# Changing a minibinder against an Amnibacterium hydrolase

The target is an alpha/beta hydrolase family protein from Amnibacterium.

Target sequence: MKVVQRGSNDPDAMFAVVLPGSGYPALAPVLHWPARLLAAAGWRLAVVSWTPETEGGSDPVAFVRSALQQAAGGDVPDLLVAKSLGTLAAPWAAEQDVPGVWLTPLLGEAPVLAALRTMDERSIAVGGSADRLWRSGALDGAEIEVLEVPGADHALELPDWRASLAAQAQVFERLAEHLGG

Starting binder: SWTKEEYILLLAASLYLFSSRRKGKIDEETFEKIYKILERILANDYPDVPITEEEKKILNEFLKRN

Predicted complex (target, then binder):
Amino acid sequence: MKVVQRGSNDPDAMFAVVLPGSGYPALAPVLHWPARLLAAAGWRLAVVSWTPETEGGSDPVAFVRSALQQAAGGDVPDLLVAKSLGTLAAPWAAEQDVPGVWLTPLLGEAPVLAALRTMDERSIAVGGSADRLWRSGALDGAEIEVLEVPGADHALELPDWRASLAAQAQVFERLAEHLGG
Amino acid sequence: SWTKEEYILLLAASLYLFSSRRKGKIDEETFEKIYKILERILANDYPDVPITEEEKKILNEFLKRN
Repeated sequence: MKVVQRGSNDPDAMFAVVLPGSGYPALAPVLHWPARLLAAAGWRLAVVSWTPETEGGSDPVAFVRSALQQAAGGDVPDLLVAKSLGTLAAPWAAEQDVPGVWLTPLLGEAPVLAALRTMDERSIAVGGSADRLWRSGALDGAEIEVLEVPGADHALELPDWRASLAAQAQVFERLAEHLGG
Repeated sequence: SWTKEEYILLLAASLYLFSSRRKGKIDEETFEKIYKILERILANDYPDVPITEEEKKILNEFLKRN
């Protein structure tokens, strides 16, 4: 597991940890552009890079939690940005009252769903209605903000890449609004 | 700062690159070529790194393959 620092070098800046997916790296657009929004807003970021198939062992929840704690370096982050596998950190975030940007979260994992349902409007969950690991309606009635992308899959993509471009640009606009610009 | 057109070009190129990789529709040489361009441009969060005319040409040709 590697950690790359992005954004501000000011230790007093707002601090975010970015957790990737399995096979979805931080340079890929769904993670890169939200992290860039935060960096432009003056945040300090710890961006995780991992190979869970060789590093993860038999307990992916413990793996993700350990990677998060190592990347945080003894600090409690002000925000998590997590994609797919990285959303296994959601129970830890709920325990610590840390908000998150939850990208294609694993809502089929009961602890993840339960954690997100306890969160408030400081958090946002983004998922595609065609994503088999997303569950339309599972966050209804919860205080967490929800953005469902019609027809999008687990990479927030549509069959046509130009449609995917338009959809992801709209997601990034909504995240900019959520994070306060 | 990047123009609106440059921003869209970078977003489109990164989206198509990683989408093609996940679908197994891109050879290793092409992936590495485009990845290195995007990595160079996106390595710094601020200020926006100028995109060279050669890089713009390469990225536009990559996207025309749709």

All structures and binding effects here are computed, and none are measured.

## Round 1: phenylalanine 18 to tyrosine, arginine 22 to leucine, leucine 42 to lysine, leucine 63 to alanine

Q: Are these binder changes likely to reinforce the interaction?

A: No, likely badly undermined, so the starting design remains the current lead. There, Phe18 and Leu42 flank target Leu27, Arg22 forms a salt bridge with target Glu157, and Leu63 touches target Trp161. The variant cannot be placed reliably, leaving the cause unclear.

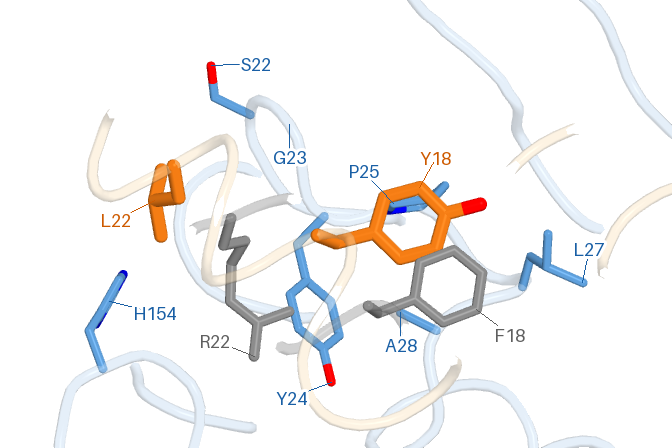
Phenylalanine 18 to tyrosine and arginine 22 to leucine near target Tyr24, Pro25 and Leu27, with old side chains gray, new ones orange and target residues blue. Throughout, dashed lines are the polar contacts of just the one model drawn; the description keeps to bonds found in a majority of the models.

## Round 2: arginine 22 to phenylalanine, asparagine 66 to phenylalanine

Q: Does the binder bind better with this pair?

A: No, it is predicted to bind far worse than the current lead. Neither ring finds a lasting contact. Binder Arg21 gains a salt bridge to target Asp153, but the bridge to target Glu157 disappears, suggesting position 22 needs its positive charge.

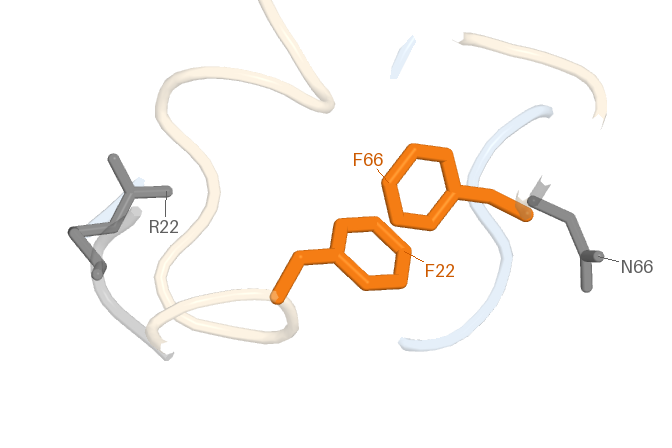
Arginine 22 to phenylalanine and asparagine 66 to phenylalanine, with the old binder overlaid on the new pose and no target residue close enough to draw.

## Round 3: serine 14 to alanine, leucine 15 to alanine

Q: Verdict on these two alanines?

A: Strongly detrimental in the prediction, and not kept. Ala14 gains contact with target Pro29. However, Leu15 in the binder's first helix lies against target Ser164, Leu165 and Gln168, and alanine is probably too short to replace it.

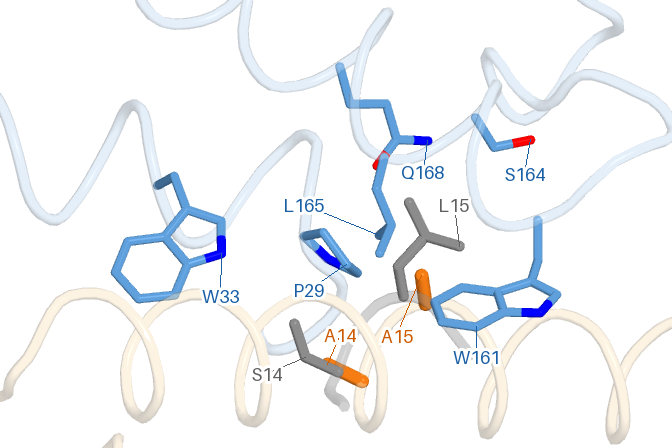
Serine 14 to alanine and leucine 15 to alanine near target Pro29, Leu165 and Gln168.

## Round 4: leucine 10 to lysine, serine 19 to glycine, leucine 42 to methionine, aspartate 48 to glutamine

Q: Do these changes make the binder stickier?

A: No, it is modelled as far less sticky, and the current lead stays. Lys10 still reaches target Trp33, but Met42 does not. Gly19 has no hydroxyl to bond with target Glu157, and neutral Gln48 gives up the salt bridge to target Arg36. Any of these losses could matter.

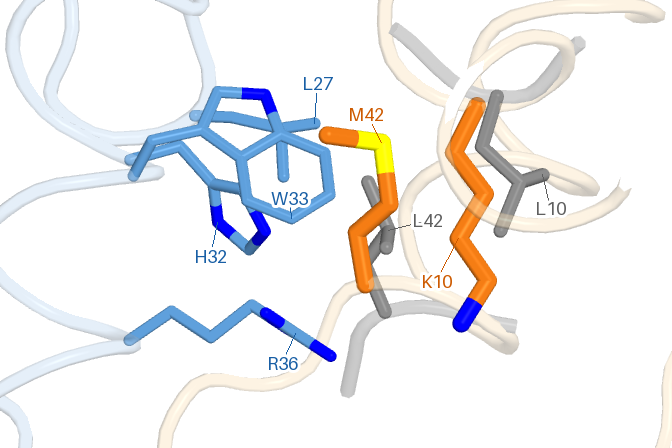
Leucine 42 to methionine and leucine 10 to lysine near target Leu27, His32 and Trp33.

## Round 5: leucine 10 to phenylalanine, glutamate 39 to phenylalanine

Q: What is the predicted binding consequence?

A: Decline, a large one, so neither is kept. Phe10 adds contact with target His32 and Phe39 with target Leu27, but binder Trp2 and Leu42 lose target Trp33. The added bulk may displace existing contacts.

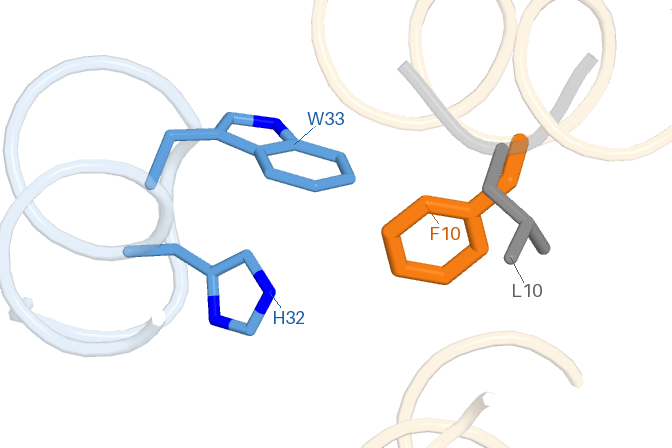
Leucine 10 to phenylalanine beside target His32 and Trp33.

## Round 6: leucine 15 to alanine, leucine 63 to glutamine

Q: Is this pair likely to reinforce the interaction?

A: No, likely much undermined, and the current lead holds. Ala15 loses leucine's hold on the target helix around Leu165, while polar Gln63, in the binder's third helix, only grazes target Trp161. Binder Trp2 and Tyr7 also leave target Trp33, suggesting a wider shift.

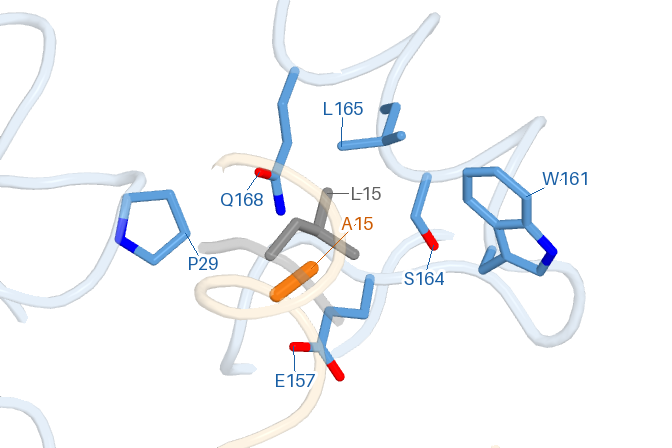
Leucine 15 to alanine near target Ser164, Leu165 and Gln168.

## Round 7: serine 14 to phenylalanine, leucine 63 to glutamine

Q: Does the binder bind better with these changes?

A: No, far worse by prediction, and both are dropped. No dependable binding arrangement emerges. Small Ser14 sits close to target Pro29 and Trp33, where a ring might not fit, but Gln63 could also be responsible.

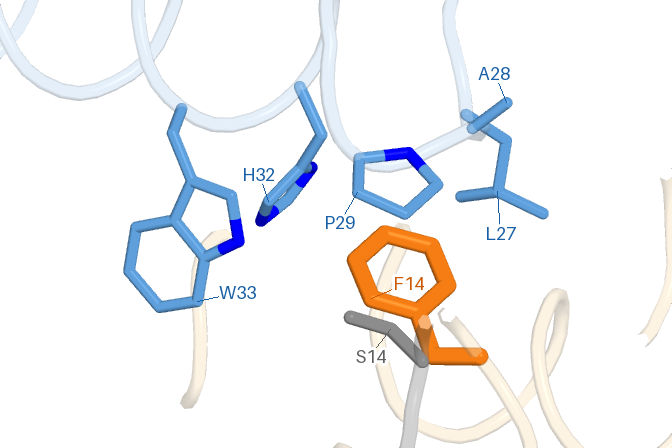
Serine 14 to phenylalanine near target Pro29, His32 and Trp33.

## Round 8: phenylalanine 18 to glutamate, leucine 63 to isoleucine

Q: Verdict on this combination?

A: Predicted to be detrimental, so the current lead stays. Ile63 preserves the contact with target Trp161. Phe18 covers target Pro25, Leu27 and Ala28, whereas Glu18 reaches only target Ala28 and Pro29. A charge probably suits this nonpolar loop poorly.

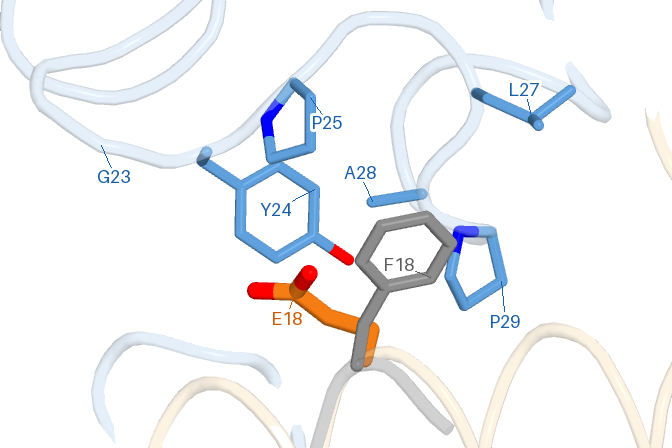
Phenylalanine 18 to glutamate beside target Pro25, Leu27, Ala28 and Pro29.

## Round 9: leucine 10 to glutamate, leucine 11 to methionine, phenylalanine 18 to tryptophan, lysine 23 to histidine

Q: Does this set make the binder stickier?

A: No, it is expected to be far less sticky and is set aside. Met11 keeps leucine's contacts and adds target Gln168, while His23 stays peripheral. But Trp18 misses target Leu27, and binder positions 2, 10 and 42 all loosen from target Trp33, plausibly uncovering its hydrophobic ring.

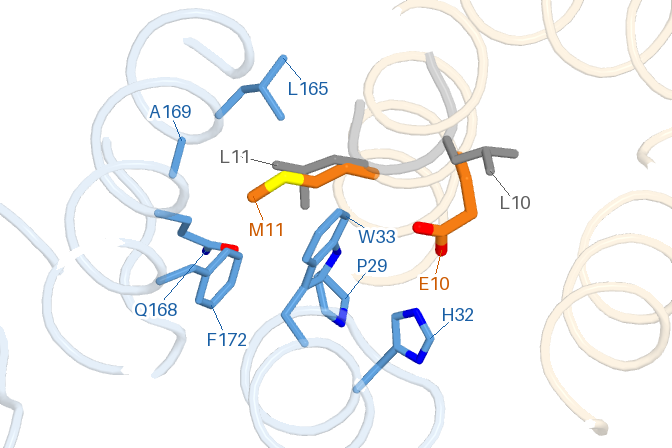
Leucine 11 to methionine and leucine 10 to glutamate near target Trp33, Leu165 and Phe172.

## Round 10: asparagine 44 to serine, isoleucine 51 to valine, lysine 64 to serine, arginine 65 to serine

Q: What is the predicted effect on binding?

A: None, or nearly so, and the current lead is retained. Position 44 bonds to target Arg36 through its backbone, which serine does too. The other three have no consistent target contact before or after.

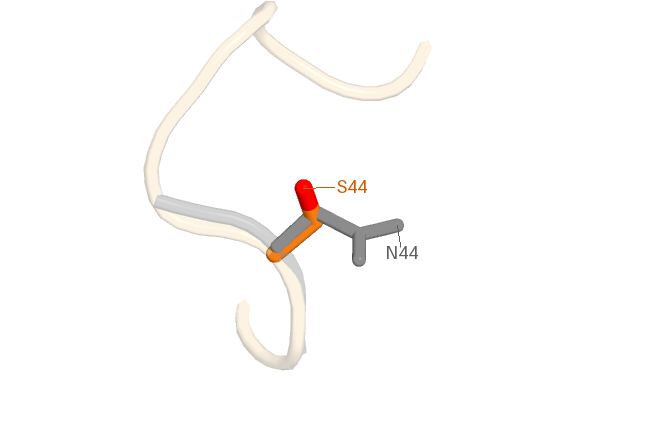
Asparagine 44 to serine, with no target residue close enough to draw.

## Round 11: leucine 15 to alanine, aspartate 45 to asparagine

Q: Are these changes likely to reinforce the interaction?

A: No, likely undermined, and neither is kept. Ala15 again falls short of the target helix. In the binder's loop, uncharged Asn45 loses aspartate's salt bridge to target Arg6 and its hydrogen bonds to target Gly7 and Arg36.

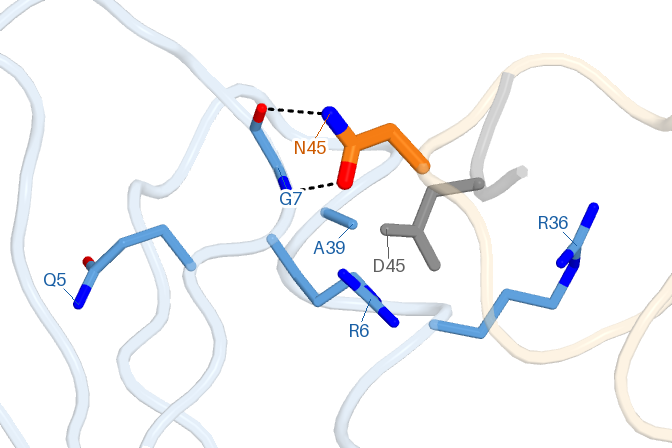
Aspartate 45 to asparagine near target Arg6, Gly7 and Arg36.

## Round 12: leucine 15 to isoleucine, phenylalanine 18 to isoleucine, asparagine 44 to arginine, aspartate 45 to glutamate

Q: Does the binder bind better with this set?

A: No, it is computed to bind far worse, so the current lead stands. Ile15 keeps leucine's contacts, but Ile18 retains only target Ala28. Arg44 loses the backbone bond to target Arg36, and Glu45, though still acidic, misses the bridge to target Arg6. Shape seems to matter alongside chemical class.

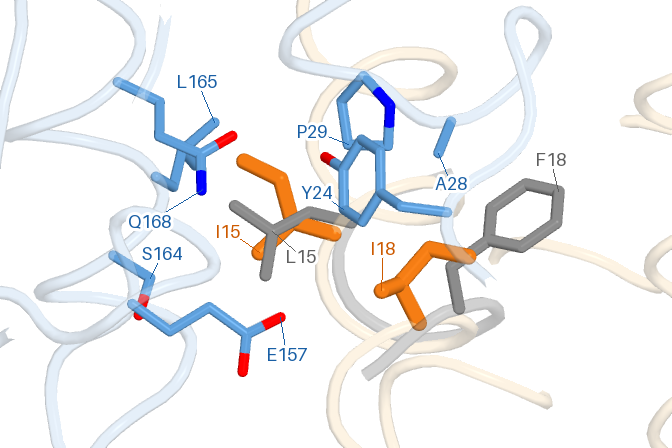
Leucine 15 to isoleucine and phenylalanine 18 to isoleucine near target Ala28, Pro29 and Leu165.

## Round 13: leucine 15 to threonine, arginine 22 to tyrosine, leucine 42 to asparagine, asparagine 44 to tryptophan

Q: Verdict on these four?

A: Strongly detrimental in the model, and none carries forward. Trp44 finds new contacts, including target Arg6 and His32. Yet Thr15 loses target Gln168, Tyr22 cannot form the bridge to target Glu157, and Asn42 leaves target Leu27 and Trp33. The new contacts apparently do not compensate.

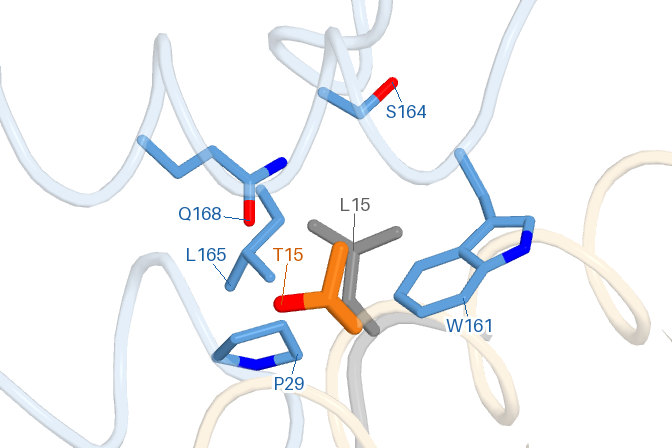
Leucine 15 to threonine near target Ser164, Leu165 and Gln168.

## Round 14: tryptophan 2 to asparagine, phenylalanine 18 to aspartate

Q: Does this pair make the binder stickier?

A: No, it is predicted to be far less sticky than the current lead. Trp2 rests against target Trp33 and Arg36, contacts that Asn2 loses. Asp18 abandons target Pro25 and Leu27 and sits near target Glu157, where like charges probably repel.

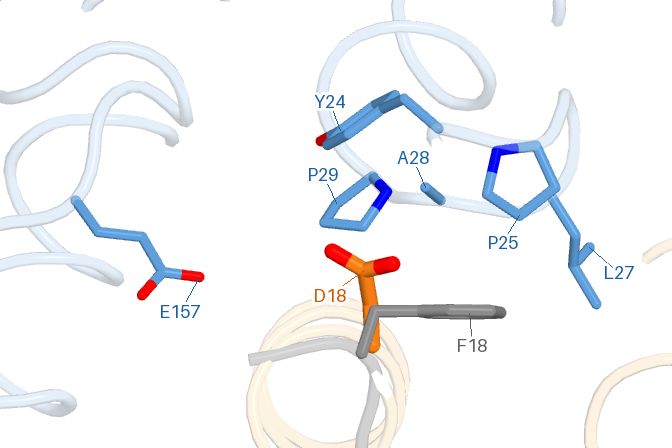
Phenylalanine 18 to aspartate near target Leu27, Pro29 and Glu157.

## Round 15: serine 19 to histidine, leucine 42 to asparagine

Q: What is the modelled binding consequence?

A: Decline, so both are dropped. His19 preserves the hydrogen bond to target Glu157. Asn42, in the binder's second helix, gains one to target His32 but loses target Trp33, perhaps a poor exchange for leucine's hydrophobic contact.

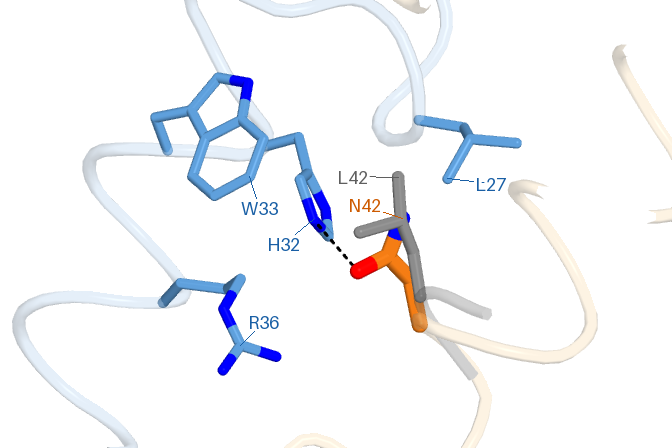
Leucine 42 to asparagine near target Leu27, His32 and Trp33.

## Round 16: leucine 11 to phenylalanine, tyrosine 35 to methionine

Q: Is this pair likely to reinforce the interaction?

A: Yes, likely reinforced, and this becomes the current lead. Phe11 keeps target Trp33, Leu165 and Ala169 and adds target Pro29 and Gln168, though target Phe172 slips away. Met35 takes over tyrosine's contact with target Leu27. The ring may fill its largely hydrophobic site better, but neither change is tested alone.

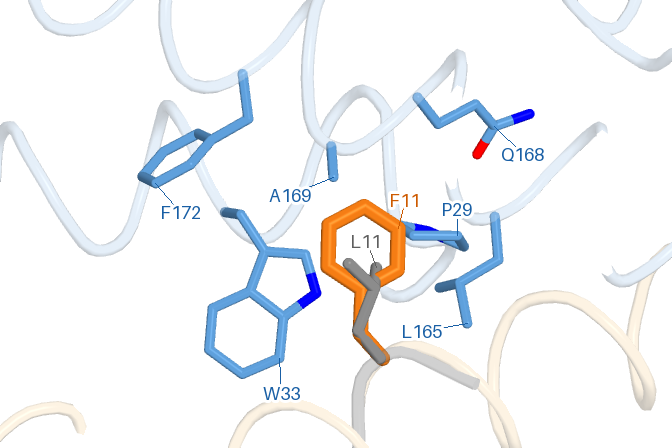
Leucine 11 to phenylalanine among target Pro29, Trp33, Leu165 and Gln168.

## Round 17: tyrosine 16 to leucine, arginine 65 to serine

Q: Does the binder bind better with these changes?

A: Yes, it is predicted to bind better, and both join the current lead. Leu16 touches target Trp161 as tyrosine did, while position 65 stays off the interface. Binder Phe11 now reaches target Phe172, and Leu15 trades target Gln168 for Trp161. The smaller residue at 16 may let the helix settle more snugly.

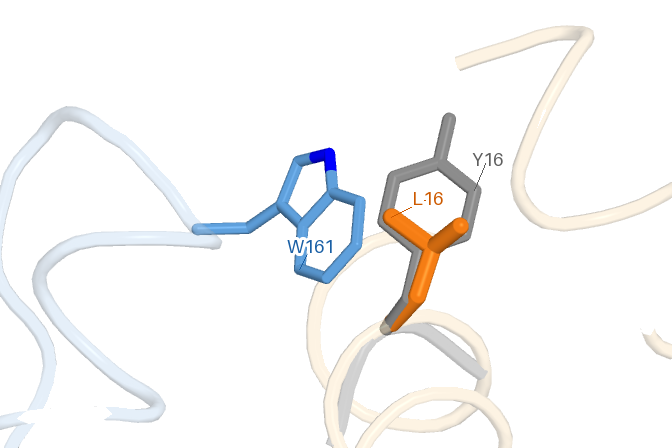
Tyrosine 16 to leucine beside target Trp161.

## Round 18: tyrosine 7 to lysine, alanine 43 to glycine, asparagine 44 to serine, tyrosine 46 to glutamate

Q: Verdict on this set?

A: Predicted to be beneficial, and all four enter the current lead. Lys7 only brushes target Trp33, Gly43 loses a backbone bond that alanine makes to target Arg6, and Ser44 stays marginal. Glu46 gives up tyrosine's contacts with target Arg36 and Ala39. These losses do not explain the gain.

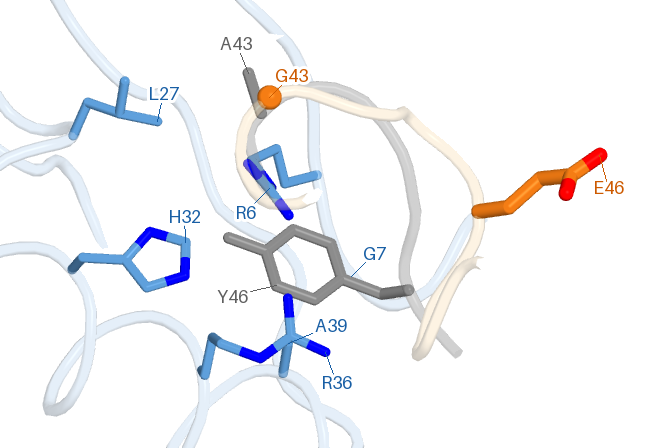
Tyrosine 46 to glutamate and alanine 43 to glycine near target Arg6, Arg36 and Ala39.

## What this target wants from a binder

The best design combines the changes from rounds 16, 17 and 18. It is predicted to bind far better than the start, with a confidently modelled interface.

Final binder: SWTKEEKILLFAASLLLFSSRRKGKIDEETFEKIMKILERILGSDEPDVPITEEEKKILNEFLKSN

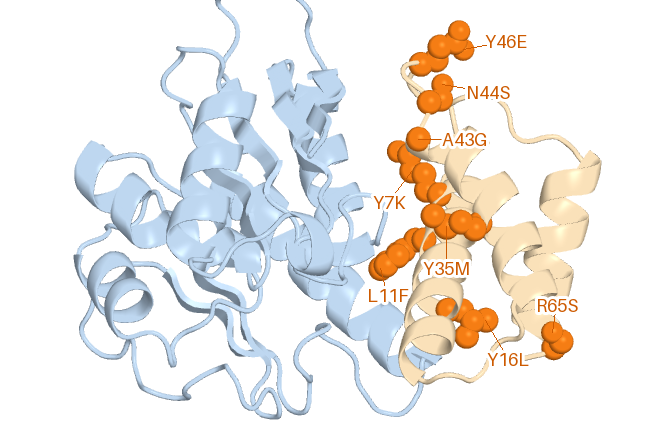
The final complex, with the target pale blue, the binder pale orange and side chains that differ from the start as orange spheres.

The predictions favor a hydrophobic face on the binder's first helix: phenylalanine at 11 between target Trp33 and Leu165, leucines at 15 and 16 against target Trp161, and phenylalanine at 18 over the target's Pro25 to Ala28 loop. Around it, binder Trp2 covers target Trp33, Met35 and Leu42 meet target Leu27, and Ala12 and Leu63 meet target Trp161.

At the edges, they favor matched polar partners: binder Ser19 with target Glu157, Arg22 with target Asp153 and Glu157, and Asp48 with target Arg36. The final design does without the early contacts of binder Tyr7, Asn44 and Asp45.

They disfavor small residues at 15, acids at 18, loss of charge at 22 and polar residues at 42. Because every change comes with others, each of these preferences is an inference.